Designing a minibinder against a bacterial rubrerythrin-domain protein

A helical surface that mixes hydrophobic, polar and charged side chains poses a chemical problem. A binder has to cover the nonpolar patches while finding partners for the polar groups it shields from water. The site considered here, on a bacterial rubrerythrin diiron-binding domain-containing protein, was of this kind, with leucine, isoleucine and valine lying among amides, acids and bases.

Target sequence: MNSQDIFKNALIYERKIRDLYLSAVDTIDDDRGKSIFKALADDEQSHIDFLEHGLDLLAQEREIDIESLKSDISPVVDDGIEQMKDRIPEQMLGDVKRVLNAALGLEIETSRFYKKACENSQGPIREMLEKFYEIEQRHVEVVQVQLDYATGSGYWFNFMEKDMED

Starting minibinder: GLSKKDLKFLRKAVKKAEEGNLEDIDVKYDIMDDLTQIFFNEDLSDEIVDLLNEMNSLVHYAKGKEEILKIAKELE

Nothing here was measured: the structures were predicted, and every binding outcome was inferred from them.

The 76-residue binder met the target mainly through its second and third helices. Helix 2 lay across target L104, G105 and I108 and formed salt bridges to target R112 and K115, while helix 3 reached target K97, Q144 and D148. Below, residues numbered 97 or higher belong to the target, and all others to the binder. Each variant was made from the running best, initially the starting design, and compared with it. Its substitutions were carried forward only if it improved on that design.

1. Y29->D with M32->I, both in helix 2, gave a far poorer predicted binder. Y29 had rested against target I108, R112 and V140, and M32 against L104 and I108. The variant could not be placed reliably on the target, so its new contacts were unknown. Replacing an aromatic ring with a short carboxylate beside a hydrophobic patch was a plausible cause, although the branched isoleucine may also have fitted badly.

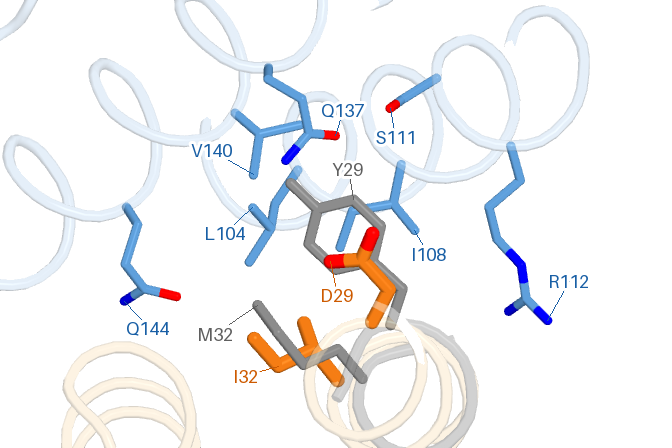
Y29->D and M32->I near target L104, I108, R112 and V140, with old side chains in gray, new ones in orange and target residues in blue. The close-ups each come from a single predicted structure, whose polar contacts are dashed; a bond that most other predictions lack is treated as absent in the text.

2. The pairing of D33->M in helix 2 with N53->H in helix 3 was computed to be unfavorable. Methionine lay against target I108 and E109, removing an acid from beside E109 but giving up a salt bridge to R112. Where N53 had only grazed the target, histidine contacted L147 and T151 and hydrogen-bonded to D148. These added contacts did not explain the decline.

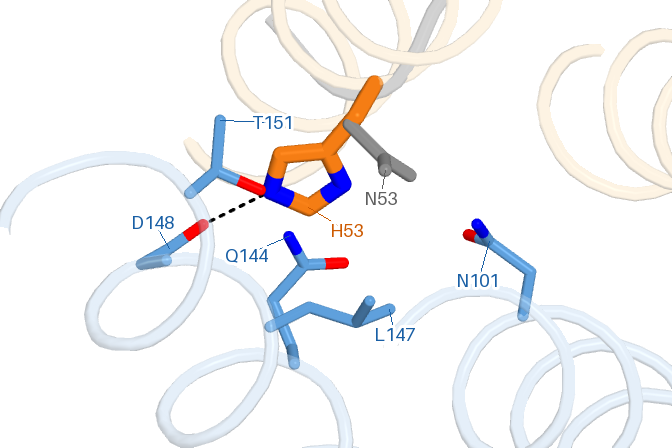
N53->H beside target L147, D148 and T151.

3. D33->Y, together with E42->D in the loop after helix 2, was expected to enhance affinity. Tyrosine gave up the salt bridge to target R112 but spread across I108, E109 and R112, plausibly replacing repulsion from E109 with broad ring contact. Neither acid at position 42 engaged the target consistently, making tyrosine the likelier contributor, though it was not tested alone. Both substitutions entered the running best.

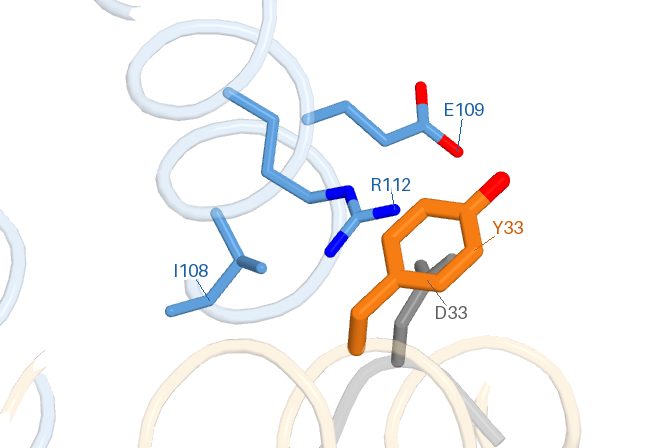
D33->Y beside target I108, E109 and R112.

4. In helix 3, H60->S and Y61->V were expected to reduce affinity sharply. Serine still touched target Q144 but lacked the histidine's hydrogen bond to E141. Valine lost both the packing and the hydrogen bond that tyrosine had made with D148. Helix 2 lost contacts too, including Y29 against target I108, suggesting that shrinking both side chains disturbed how the whole binder sat.

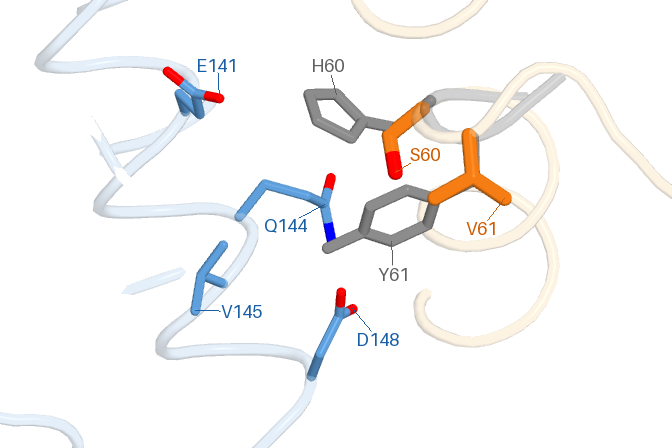
H60->S and Y61->V with target E141, Q144, V145 and D148.

5. F40->E, in helix 2, produced a better predicted binder. Phenylalanine had covered target A102, G105, L106 and E109, whereas glutamate made no lasting contact, and binder Y33 also lost its packing against E109 and R112. The contacts therefore offered no explanation for the gain, a reminder that touching more of the target need not improve a prediction. E40 joined Y33 and D42 in the running best.

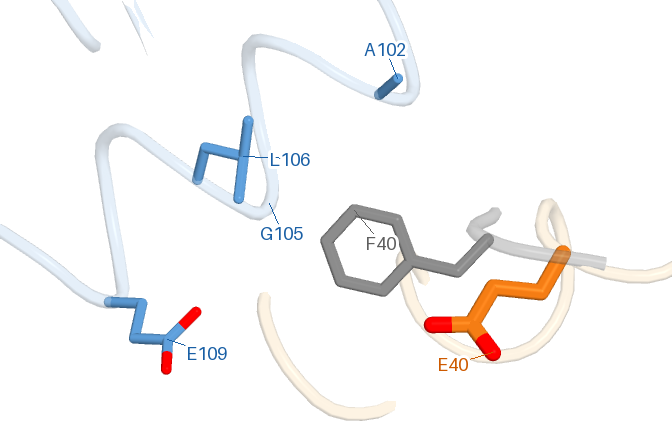
F40->E near target A102, G105, L106 and E109.

6. Predicted affinity was essentially unchanged by Y33->F with T36->S, both in helix 2. Without its hydroxyl, the ring contacted target E109 instead of I108. Serine, lacking the threonine's methyl group, lost L104 and only brushed G105. A hydrogen bond gained between binder N56 and target Q144 may have offset that loss. Neither substitution was kept.

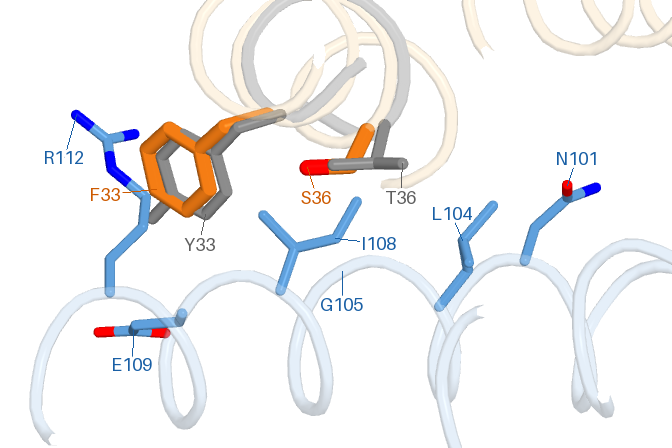
Y33->F and T36->S with target L104, G105, I108 and E109.

7. Y61->Q, in helix 3, was computed to be neutral. The tyrosine's hydrogen bond to target D148 disappeared, and glutamine found no regular partner. That bond thus seemed dispensable in this background, hinting that its loss was not the whole story in variant 4. The running best retained Y61.

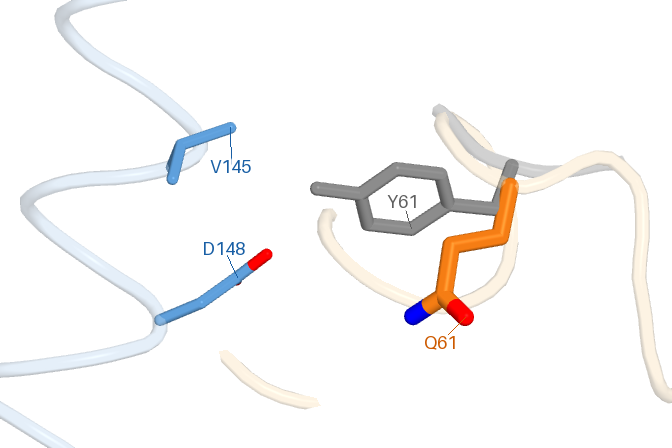
Y61->Q beside target V145 and D148.

8. With F39->H in helix 2, predicted binding stayed about level. Histidine preserved the ring contact with target N101 and added a hydrogen bond to it. A new hydrogen bond often does little more than repay the cost of taking polar groups out of water, which may have happened here. F39 remained.

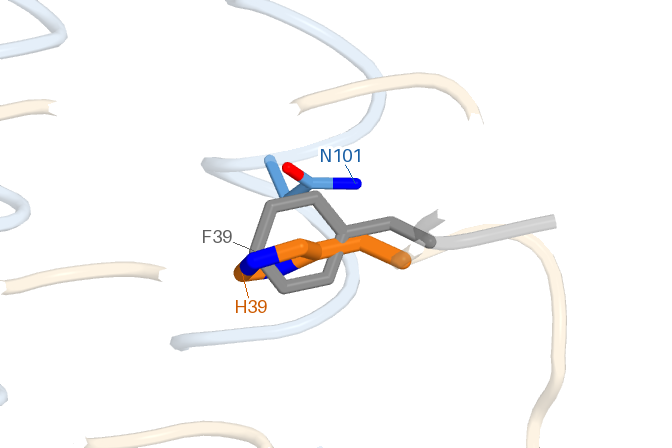
F39->H next to target N101.

9. D30->E and T36->S, both in helix 2, made a poorer predicted binder. The longer acid kept the salt bridge to target R112, while serine again lost L104 and scarcely reached G105. Because T36->S had been tolerated alongside Y33->F, the cost might have come from the more flexible glutamate, or from lost packing that went uncompensated in this pairing.

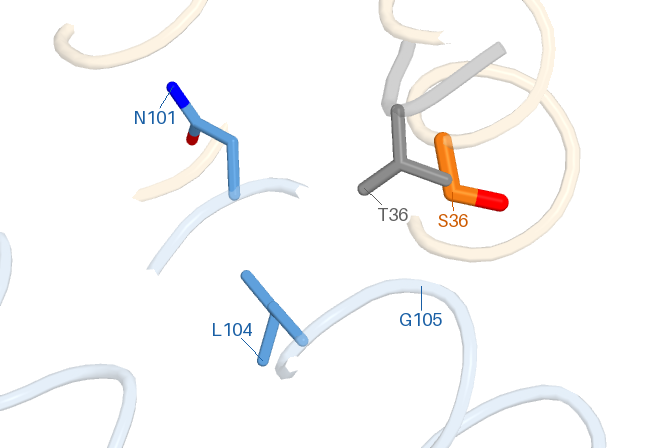
T36->S near target N101, L104 and G105.

10. T36->I in helix 2 with N56->Y in helix 3 was computed to be strongly unfavorable. Isoleucine kept target G105 but contacted I108 in place of L104, and binder Y33 lost its own contact with I108. The new tyrosine leaned on L104, which N56 had only skimmed. Two enlarged side chains may have crowded this patch, but their effects could not be separated.

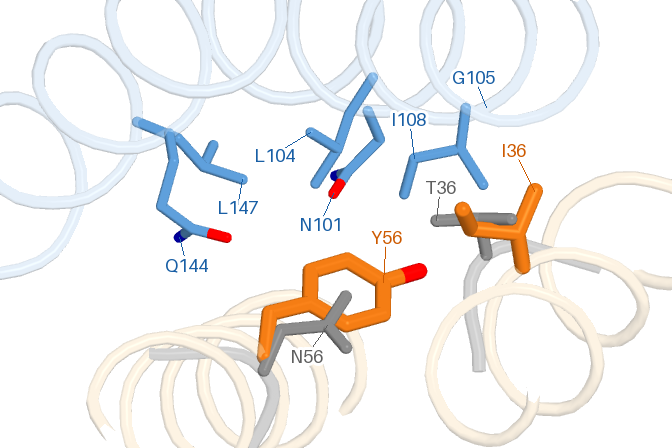
T36->I and N56->Y with target L104, G105, I108 and Q144.

11. Combining T36->M in helix 2 with N53->S in helix 3 was expected to reduce affinity greatly. Methionine touched target L104 and G105 as threonine had, and serine kept the hydrogen bond that N53 by now made to target N101. With the same partners before and after, the contacts left this large decline unexplained.

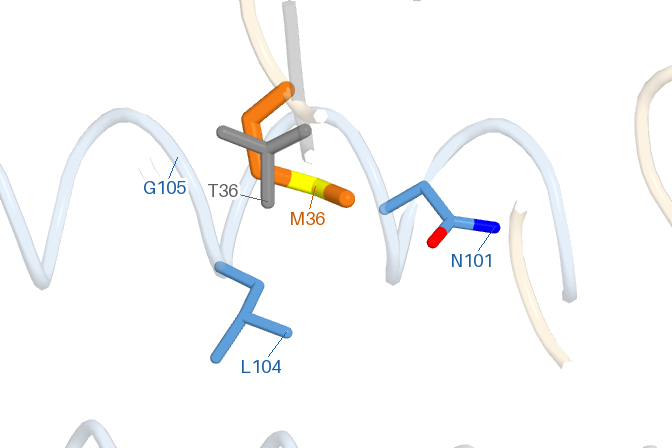
T36->M near target N101, L104 and G105.

12. D30->N in helix 2 and D50->Y in helix 3 were together computed to be unfavorable. The aspartates had formed salt bridges to target R112 and K97, respectively. Asparagine hardly reached R112, and tyrosine lay against T151 instead of K97. Lost charge pairing was the likely cost, though the share of each bridge remained unknown.

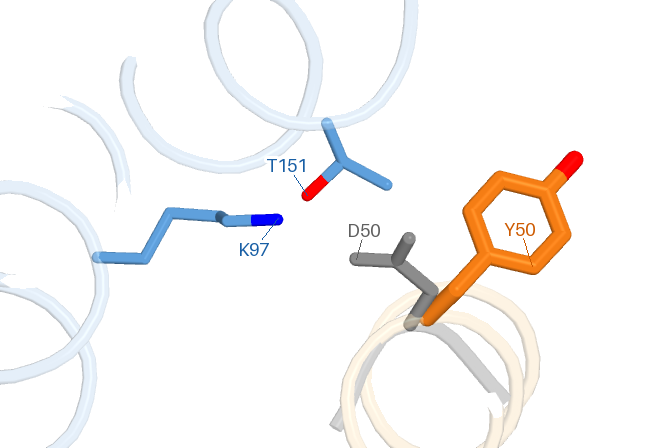
D50->Y with target K97 and T151.

13. T36->Q in helix 2 plus H60->Y in helix 3 was computed to be favorable. Glutamine kept the contacts with target L104 and G105 and also reached N101, packing against it and forming a hydrogen bond. Its methylene groups and amide tip plausibly suited this partly nonpolar, partly polar spot. Tyrosine stayed on Q144 but lost the histidine's contact with E141, while binder N56 gained a hydrogen bond to Q144. Neither substitution could be credited alone, and both passed into the running best.

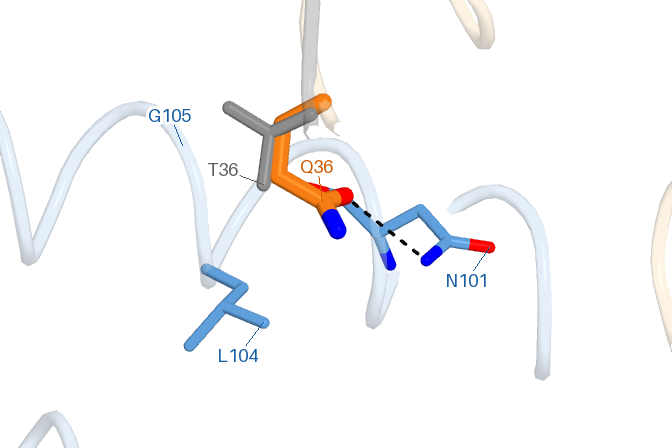
T36->Q near target N101, L104 and G105.

14. N53->D, in helix 3, yielded a much poorer predicted binder. Aspartate still hydrogen-bonded to target N101, but its packing moved from L147 to T151. Since the two side chains are nearly the same size, charge was the probable cause. A carboxylate is costly to remove from water, and target D148 may also have repelled it.

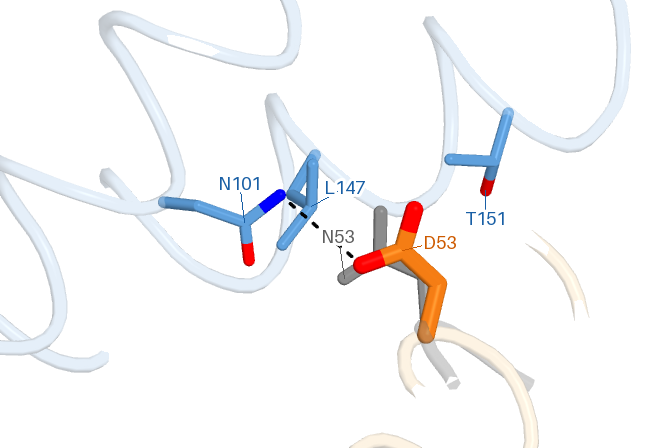
N53->D among target N101, L147 and T151.

15. K8->D in helix 1, combined with N53->D, was expected to reduce affinity severely. Position 8 had no consistent target partner with either charge. D53 again exchanged L147 for T151, and binder S57 lost its hydrogen bond to target D148. Given variant 14, N53->D was probably enough to account for the result.

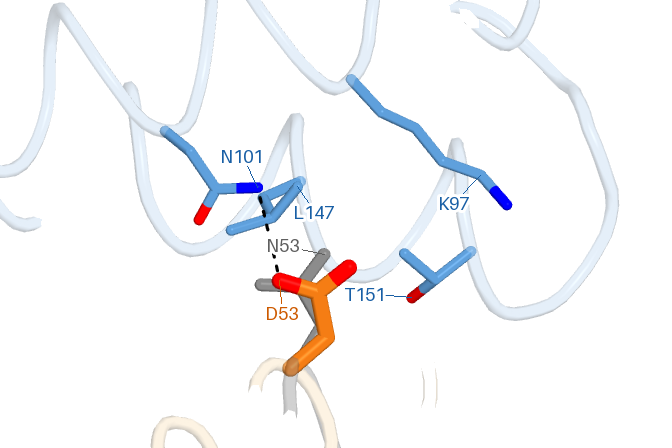
N53->D with target K97, N101, L147 and T151.

16. The helix 3 pair N53->S and M55->L gave a poorer predicted binder. Serine maintained the hydrogen bond to target N101 but no longer reached L147, and position 55 stayed out of regular contact. Binder L44 and D46 gained interactions with target R98, yet these did not rescue the variant. A bond to N101 apparently supplied only part of what asparagine offered.

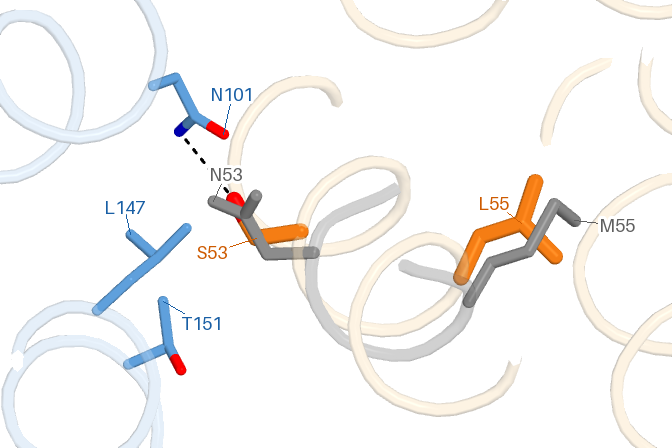
N53->S and M55->L with target N101, L147 and T151.

17. K4->E, in helix 1, left expected affinity about where it was. Neither side chain engaged the target in any sustained way, so this charge reversal probably lay too far from the interface to matter. It was not carried forward.

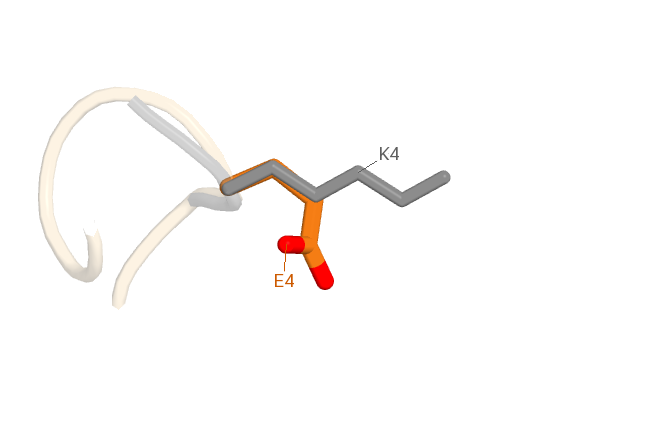
K4->E, with no target residue near enough to be shown.

18. F39->V in helix 2 with I48->Q in helix 3 was computed to make little difference. Valine still rested on target N101, suggesting that position 39 did not require a ring, and neither residue at 48 held a target contact. Binder N53 gained contact with target T151 while Y61 lost its packing against D148. The running best stood.

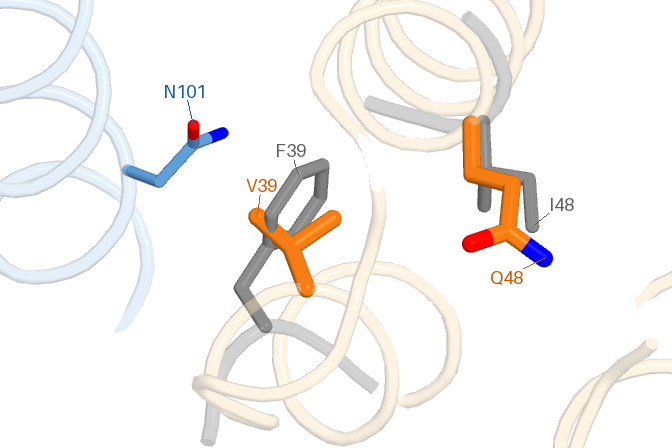
F39->V and I48->Q with target N101.

The best design overall was variant 13, a far better predicted binder than the start, with a confidently modelled interface. It carried D33->Y, T36->Q, F40->E, E42->D and H60->Y.

Final sequence: GLSKKDLKFLRKAVKKAEEGNLEDIDVKYDIMYDLQQIFENDDLSDEIVDLLNEMNSLVYYAKGKEEILKIAKELE

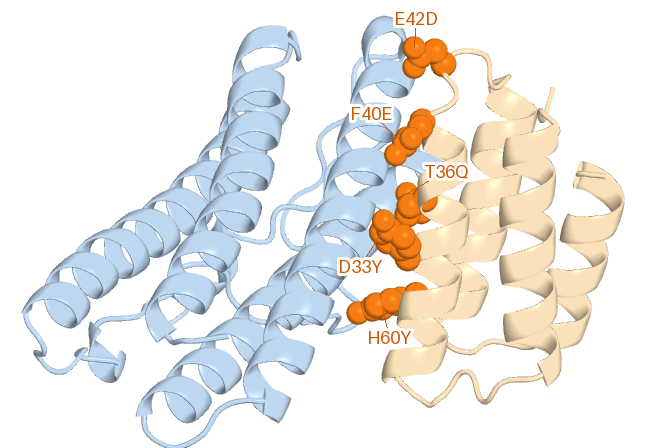
The final complex, with the target in pale blue, the binder in pale orange and side chains that differ from the start as orange spheres.

Along binder helix 2, the predictions favored large aromatic or nonpolar side chains over target L104, I108 and V140, supplied by Y29, M32 and Y33. Around that patch, the best design kept acids facing the target's bases: D26 with K115, D30 with R112 and, from helix 3, D50 with K97. Near target N101, the predictions favored neutral amides at 36 and 53, with the clearest evidence for N53, since position 36 was never changed alone. Farther along helix 3, N56 and S57 offered hydrogen bonds to target Q144 and D148, and rings at 60 and 61 covered those same residues.

The predictions tolerated histidine or valine at 39 and glutamine at 61, and preferred glutamate to phenylalanine at 40. They argued most directly against aspartate at 53. From paired substitutions, they also disfavored an acid at 29 with isoleucine at 32, removing the acids at both 30 and 50, shrinking both 60 and 61, and placing bulky hydrophobic groups at both 36 and 56.